# Shaping a nanobody against a fungal glutaredoxin domain

The target, a glutaredoxin domain-containing protein from Fungi incertae sedis: MPVKKLLLDLIQKNSTMVFSKSYCPFCNTAKKALSQHKYDFKALELDLEPNGDKIQAQLQALTGQTTVPNIFINQKHIGGCDALLKKLSLENV

The starting binder, a nanobody (VHH): EVQLVESGGGLVQTGGSLRLSCTASGSSISLLNMGWYRQVPGTQYELVAGISSGGNILYEDSVKGRFTISRDNAKNTLYLQMNSLKPEDTGMYYCAGQFDGSAKASWGQGTQVTVSS

Modelled complex:
């Protein structure tokens, strides 16, 4: 199965999907922000995945984004940490 | 290449205050996602406070109302004002910065904060 199908399945199956690297502090910032705003999310740690480099290349092809965190909410590409924090600040409760 | 140097750590009593500084070179901090992270030996880094390149701020729940992150673009410096310090705030505090489009973050060397009872 192509890496693209795996990627699209992850995005489809999870209301919030975070493509992450375990050593990235700004991935941790994004996850904290999601938790504080009560989002249920799935994270995939690309540095720990056997095909992580291929998945990241496919994310770049799909979204134009080369960085982590790479975040999808309700199948919509949100972007990285700055984009997420901006979105969440506008959702104030 | 971005280089980050922290300062301002030290020993302080419960209820005291410290101000941490992180001076950047090699880039304007206005172009960086930046944050303060802390680590107790044997554990993972935990976010303390972050500020995105666009100025959006996030705090760890346990520090909200006590800590304030800020930046001074003219001095190319990130700050963390820590008030009402508790023993559980003890740890090595690191500054991290990353271009929003970069694959890697830059880290400082860390500055020790020790809060005695």
């Amino acid at each position: 199965m192509p890496v693209k199908k795996l990627l699209l399945d992850l995005i489809q199956k999870n209301s919030t999907m975070v493509f992450s690297k375990s050593y990235c502090p700004f991935c941790n910032t994004a996850k904290k922000a999601l938790s504080q705003h009560k989002y249920d999310f799935k994270a995939l740690e690309l540095d720990l995945e056997p095909n992580g480099d291929k998945i990241q290349a496919q994310l770049q092809a799909l979204t134009g984004q080369t960085t982590v965190p790479n975040i999808f909410i309700n199948q919509k590409h949100i972007g990285g940490c700055d984009a997420l924090l901006k979105k969440l600040s506008l959702e104030n409760v | 290449e971005v280089q980050l140097v922290e300062s301002g750590g030290g020993l302080v009593q419960t209820g005291g205050s410290l101000r941490l500084s992180c001076t950047a070179s090699g880039s304007s901090i206005s172009l960086l996602n930046m944050g303060w992270y802390r680590q107790v030996p044997g554990t993972q880094y935990e976010l303390v406070a972050g500020i995105s390149s666009g100025g959006n701020i996030l705090y760890e729940d346990s520090v909200k109302g006590r800590f304030t992150i800020s930046r001074d673009n003219a001095k190319n410096t990130l700050y963390l004002q820590m008030n009402s310090l508790k023993p559980e705030d003890t740890g090595m505090y690191y500054c991290a910065g990353q271009f929003d489009g970069s694959a890697k973050a830059s880290w400082g060397q860390g500055t020790q904060v020790t809060v005695s009872s």

The site spans two helical stretches of the target. One presents P25, F26, T29, K32, A33 and Q36, the other C81, D82, L85 and K86, and a loop carrying T67 lies alongside. The nanobody meets them with its three binding loops (CDR1 to CDR3) and several framework residues, numbered sequentially rather than by an antibody scheme.

All structures and binding outcomes here are computed, not measured. Each trial alters the running best, initially the starting binder, and its changes are kept only if predicted binding improves.

## CDR2 and the target's helices

Do S53E and N56G together improve, impair or maintain predicted binding? They likely impair it. In CDR2, S53 grazes the target's D82, and N56 rests against its L85 and K86. The variant has no reliable modelled pose. Glutamate may be repelled by D82 and glycine gives up packing, but the two effects cannot be separated.

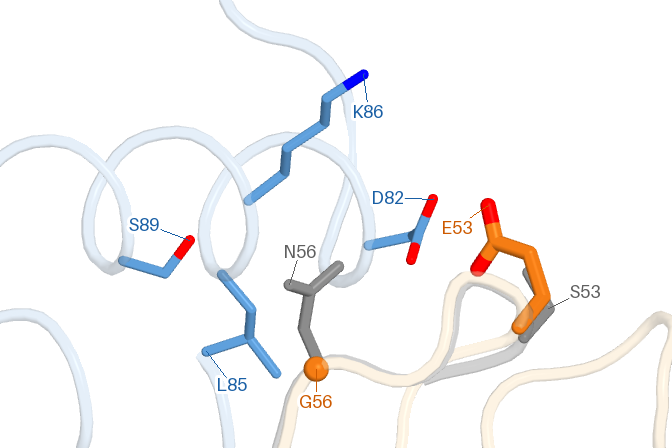
S53E and N56G on the earlier pose near target D82, L85 and K86, with old side chains gray, new ones orange and target residues blue. In every panel, a dashed line is a polar contact in that particular model; some don't hold up in repeat predictions, and the text doesn't count them.

Following L58R, how does the binder compare with the running best? It is predicted to bind worse. L58 of CDR2 sits among the target's T29, K32, A33 and L85, and no dependable pose emerges with arginine. A long, positive side chain probably suits this largely nonpolar spot poorly, especially beside a lysine.

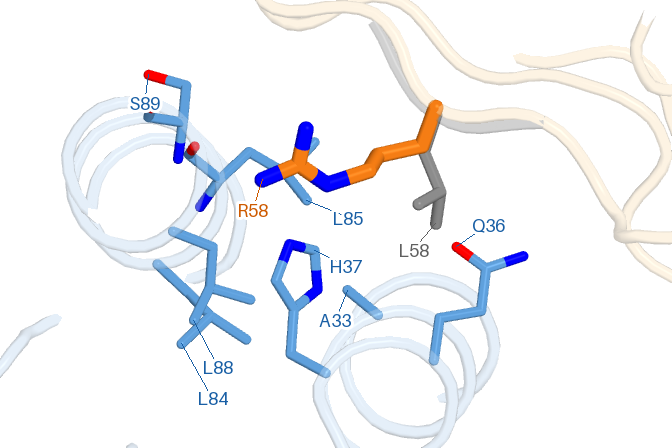
L58R on the earlier pose, near target A33, Q36 and L85.

Is S53G with D100G harmful or helpful to the complex? Harmful, by prediction. S53 only brushes target D82, while D100 in CDR3 hydrogen-bonds through its backbone to target T67. Glycine could still make that bond, so the contacts do not explain why the pose becomes uncertain, though two looser loops might.

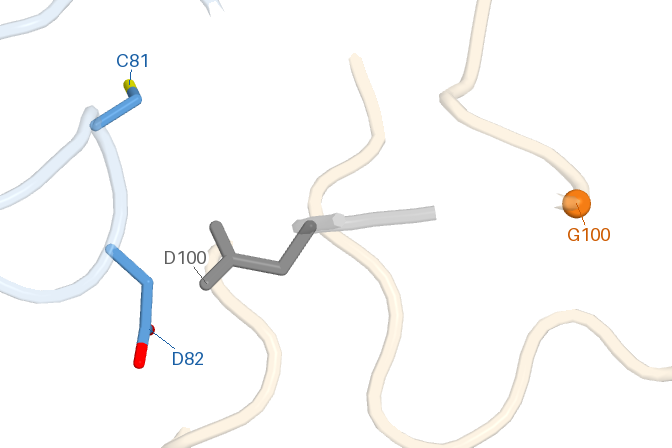
D100G on the earlier pose, near target C81 and D82.

Suppose S52K and N56E were present: would this be a poorer binder? Yes, the prediction is for a poorer one. S52 in CDR2 packs against target D82 and hydrogen-bonds to it, while N56 lies on target L85 and K86. The new charges look complementary to D82 and K86, yet no convincing pose results. Longer side chains may simply lack room.

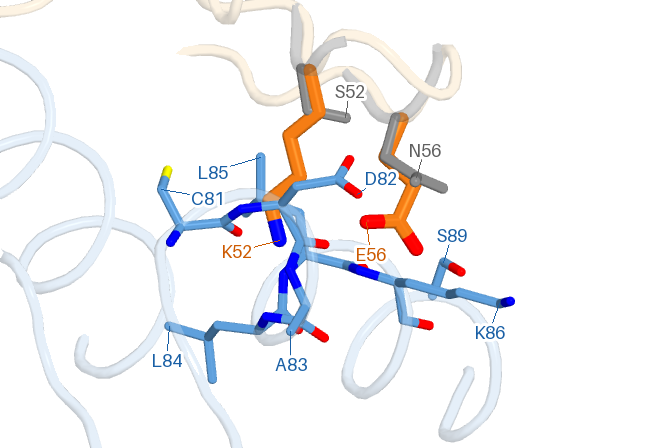
S52K and N56E on the earlier pose, near target D82, L85 and K86.

## Around the target's P25, F26 and D82

What is the binding outcome of G35P? Predicted binding is impaired. G35, at the end of CDR1, just reaches the target's F26, and the proline variant cannot be placed with confidence. Proline restricts the backbone and removes an amide hydrogen, which may disturb the strand supporting this face.

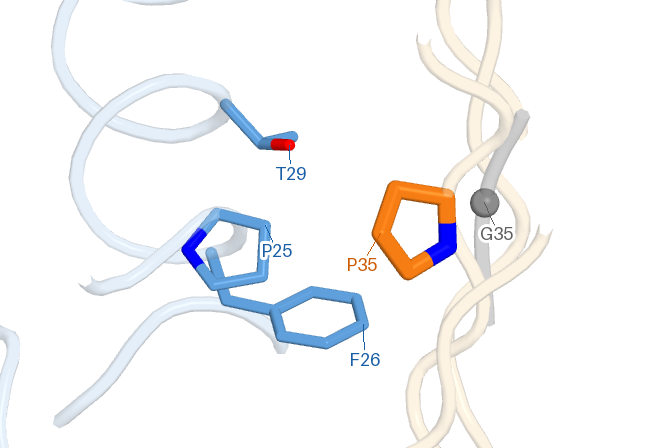
G35P on the earlier pose, near target P25, F26 and T29.

Do S52K and A103T improve, impair or maintain binding? They are expected to impair it. A103 in CDR3 has no lasting contact to lose, whereas S52 has its hydrogen bond to target D82. Again the pose is unresolved. Both lysine variants fare worse, which casts suspicion on S52K, although it is never tested alone.

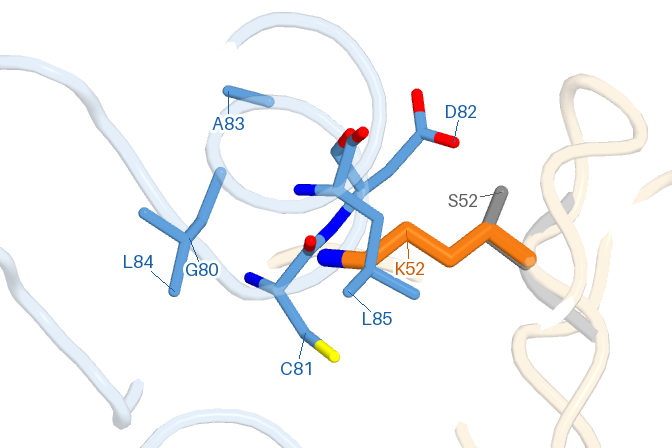
S52K on the earlier pose, near target C81, D82 and L85.

Following A96V and K104D, how does the binder compare with the running best? It binds better in the model, and both changes are carried forward. In CDR3, A96 packs against target F26, while valine packs against P25. K104 has no steady contact, but aspartate grazes target Y23, against which the binder's A103 now settles. Framework Y37 loses a hydrogen bond to target T29. Extra nonpolar contact may outweigh that loss, but neither change can be credited alone.

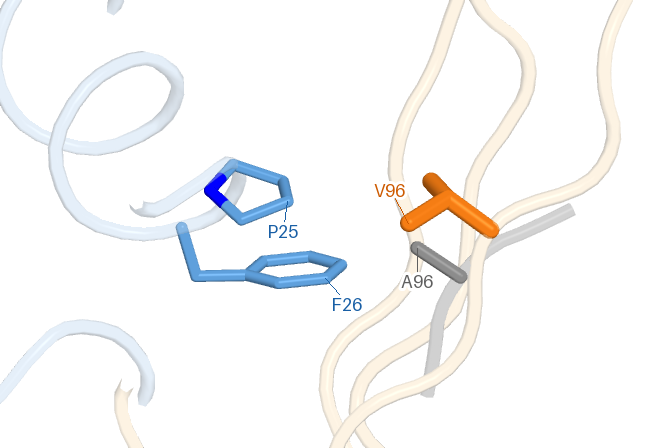
A96V beside target P25 and F26.

## The patch around the target's K32 and A33

Is L58I harmful or helpful? Neither: it is predicted to be roughly neutral, so leucine stays. Leucine now touches target T29, K32 and A33, and isoleucine keeps the last two while trading T29 for Q36. An equally large hydrophobic side chain seems to shift the contact without enlarging it.

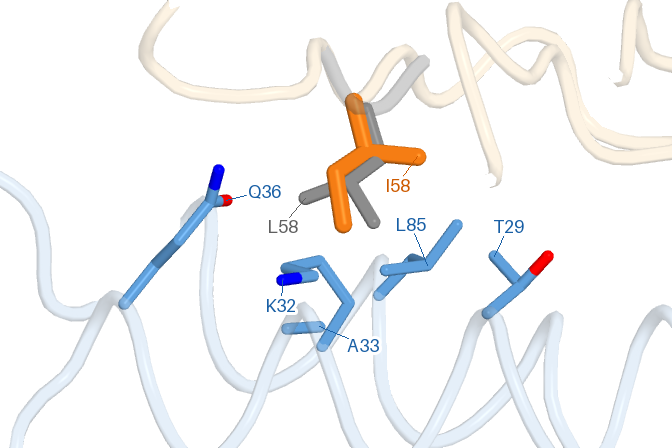
L58I among target T29, K32, A33, Q36 and L85.

Suppose L58T were present: would the binder be poorer? Yes, far poorer by prediction. Leucine's packing against target T29, K32 and A33 gives way to an uncertain pose. Threonine is branched like isoleucine but smaller and polar, suggesting that this position needs hydrophobic bulk.

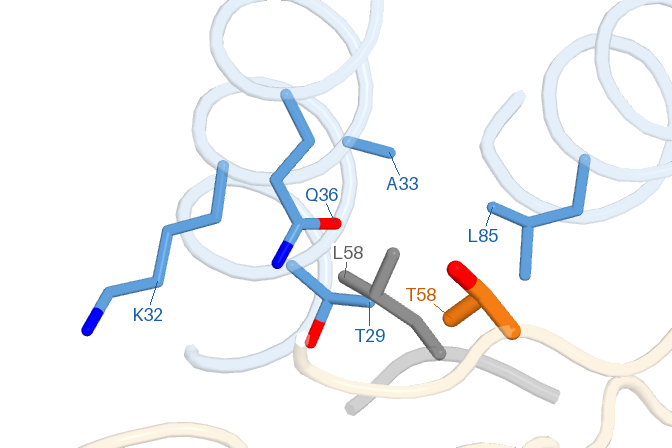
L58T among target T29, K32, A33, Q36 and L85.

## Where the loops meet the target's Y23, P25, F26 and D82

What is the outcome of Q98W with A103V? Modelled binding is impaired. In CDR3, Q98 lies against target F26 and A103 against target Y23. With both enlarged, no trustworthy pose is found. Either could crowd an existing contact.

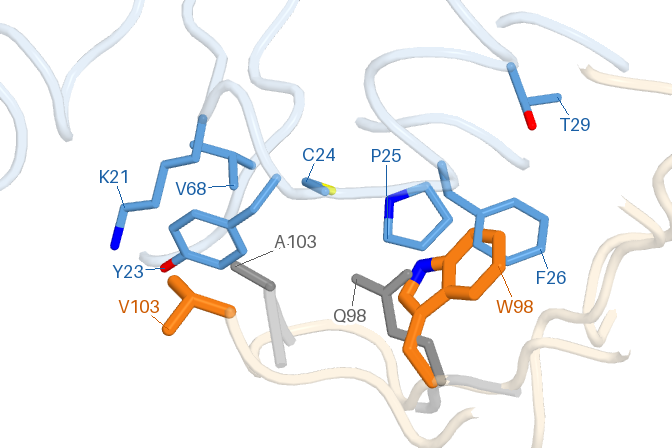
Q98W and A103V on the earlier pose, near target Y23, P25 and F26.

Does N33P improve, impair or maintain predicted binding? It likely maintains it, and is not kept. N33 in CDR1 packs against target F26, and proline adds D82. The binder's Y37 regains its bond to target T29, S52 reaches target L85, and the S53 backbone bonds to target D82. However, S52 and N56 lose their bonds to D82, so gains and losses appear to cancel.

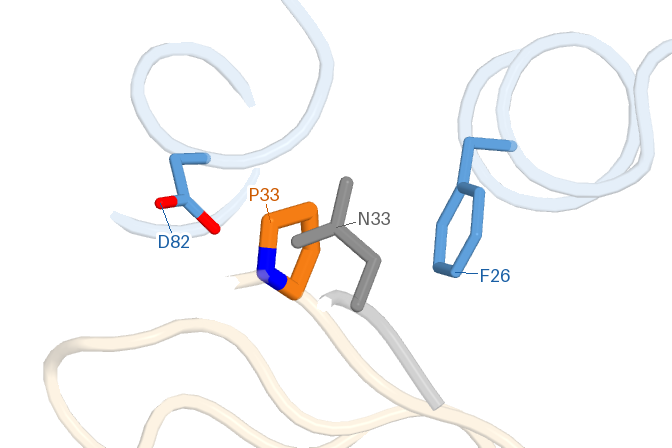
N33P beside target F26 and D82.

Following G54N, how does the binder compare with the running best? It is expected to bind worse. G54 in CDR2 makes only glancing contact with target D82, and asparagine leaves the pose in doubt. This turn may need glycine's flexibility or its lack of a side chain.

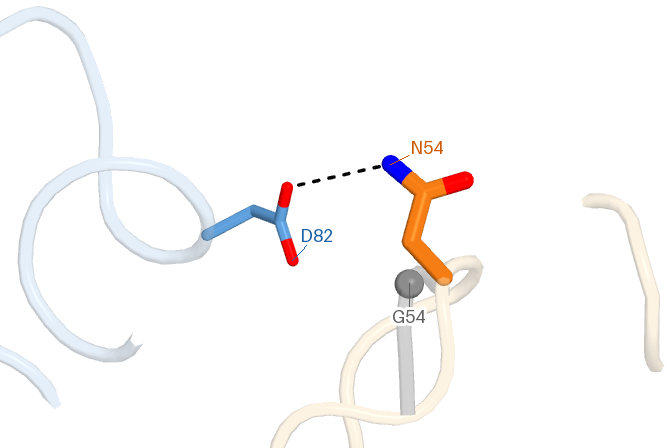
G54N near target D82.

Is A105V harmful or helpful to the complex? The prediction is that it is harmful. A105 in CDR3 rests on target P25, and the valine variant has no reliable pose. Alanine probably already fills the space, leaving little room for a branched side chain.

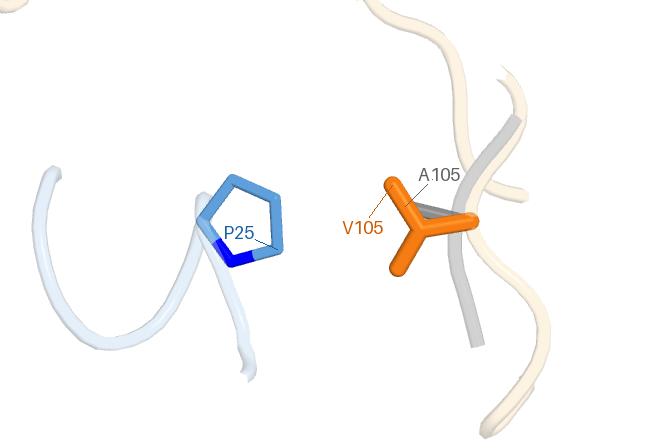
A105V beside target P25.

Suppose G54Y and A103W were present: would the binder be poorer? Yes, it is predicted to be far poorer. Large rings replace a glycine skimming target D82 and an alanine packed against target Y23, and no clear pose remains. Crowding would fit the earlier results at both positions, though each ring's share is unknown.

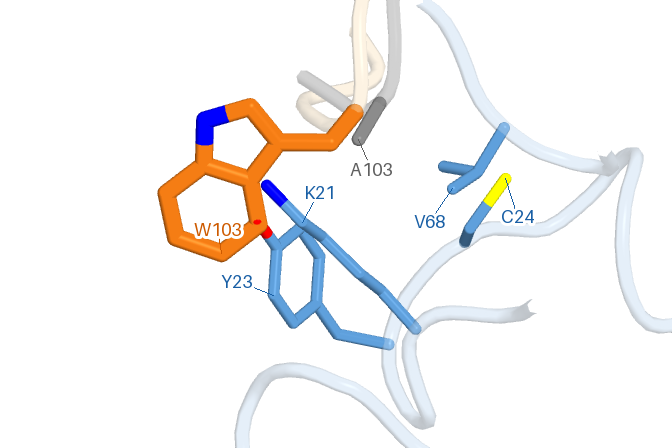
A103W on the earlier pose, near target K21, Y23, C24 and V68.

What is the binding outcome of I51L? Predicted binding is essentially unchanged, and isoleucine stays. Neither side chain at this CDR2 position makes steady contact with the target, so the conservative swap has little to alter at the interface.

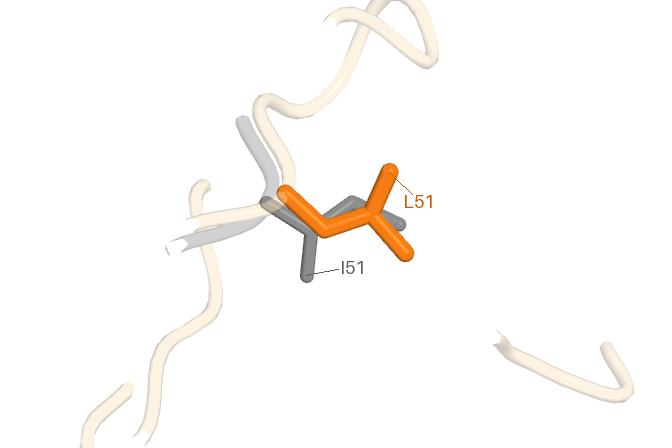
I51L, with no target residue close enough to be drawn.

Does N33M improve, impair or maintain predicted binding? It likely improves it, and joins the running best. Asparagine packs only against target F26, whereas methionine also reaches C81, D82 and L85. The binder's Y37 recovers its bond to target T29, and S53 takes over hydrogen bonding to target D82 from S52 and N56, while N56 also leaves target K86. Proline caused a similar rearrangement without a gain, so methionine's advantage plausibly lies in its long, nonpolar reach between the two helices.

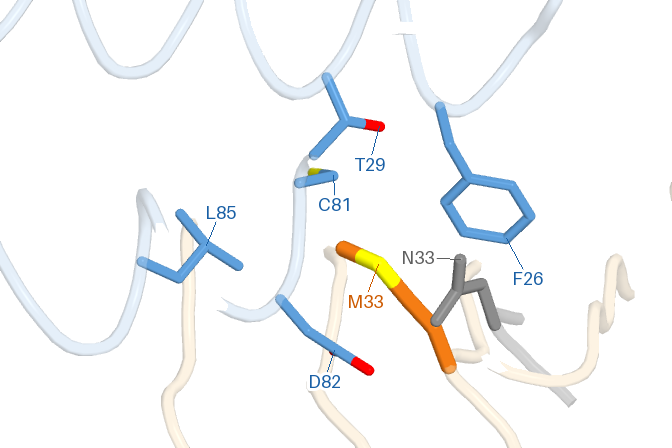
N33M among target F26, T29, C81, D82 and L85.

Following Q98F, how does the binder compare with the running best? It binds far worse in the model. Q98 packs against target F26, and a second ring might seem a natural partner, but the variant cannot be positioned reliably. As with the tryptophan variant, a rigid ring may not fit where flexible glutamine does.

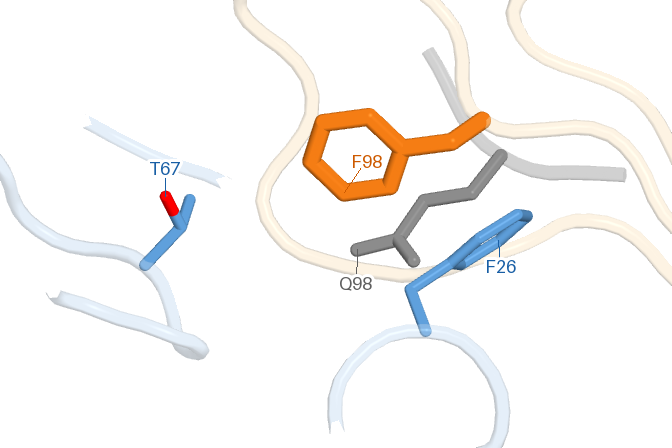
Q98F near target F26 and T67.

## The faces of the two target helices

Is L32G harmful or helpful? Helpful, according to the prediction, and it is carried forward. The binder's L32, in CDR1, has no steady contact, and glycine only grazes target D82. Elsewhere, S52 gains packing on target L85, S53 loses a hydrogen bond to target D82, and the binder's D100 no longer presses against D82. The benefit may be indirect, from separating those two negative charges.

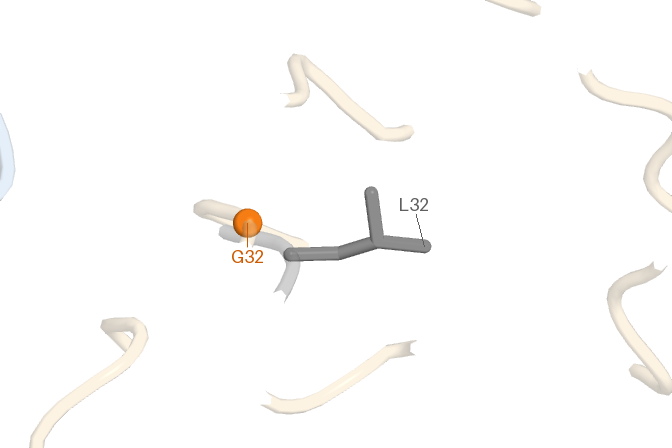
L32G, with no target residue close enough to be drawn.

Suppose L58I were present in this running best: would the binder be poorer? No, it is predicted to be better, and the change is kept. Leucine touches target T29, K32 and A33, while isoleucine holds all three and adds Q36 and L85. The same swap was neutral before N33M and L32G, which may have adjusted the fit so that isoleucine can span both helices.

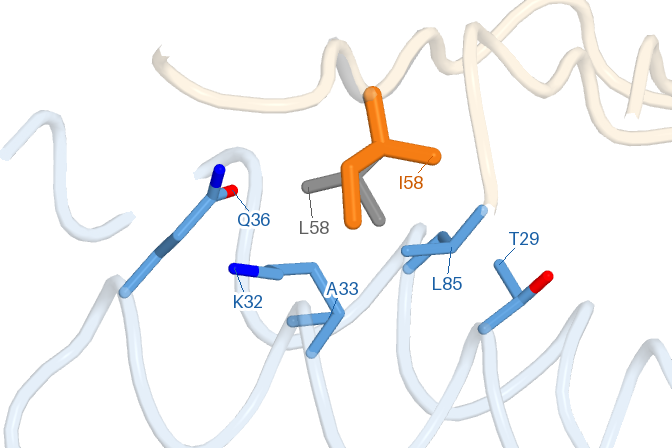
L58I among target T29, K32, A33, Q36 and L85.

## What this target wants from a binder

The overall best design carries L32G, N33M, L58I, A96V and K104D: EVQLVESGGGLVQTGGSLRLSCTASGSSISLGMMGWYRQVPGTQYELVAGISSGGNIIYEDSVKGRFTISRDNAKNTLYLQMNSLKPEDTGMYYCVGQFDGSADASWGQGTQVTVSS

It is predicted to bind far better than the starting binder, though its modelled interface is only moderately certain.

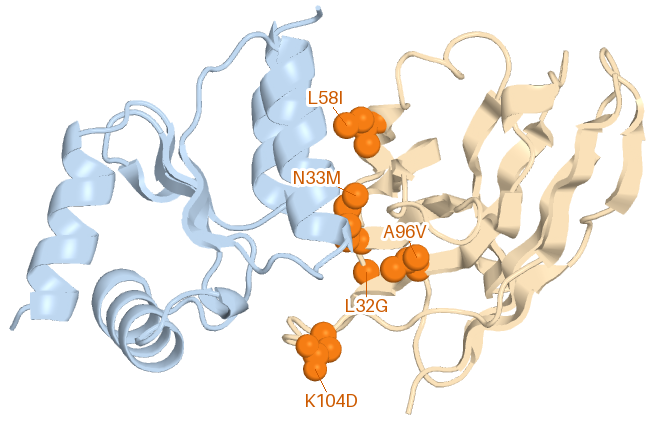
The final complex, with the target pale blue, the binder pale orange and side chains that differ from the start as orange spheres.

The predictions favor aliphatic side chains sized to their space. Binder M33 links target F26 to C81, D82 and L85, and binder I58 covers target T29, K32, A33, Q36 and L85. Around the target's P25 and F26, the binder fits V96, a flexible Q98 and a small A105, with framework Y37 and W107 also on P25.

Polar contacts complete the modelled interface. Binder Y37 hydrogen-bonds to target T29, E60 forms a salt bridge with target K32, and Y59 and D61 bond to target Q36. Target D82 is met by the binder's small S52 and S53, and glycine is favored at binder positions 32 and 54.

The predictions argue against arginine or threonine at binder position 58, aromatic rings at 98, proline at 35 and added bulk at 54 or 105. Less certainly, since these changes came in pairs, they disfavor lysine at 52, larger residues at 103 and acidic side chains near target D82.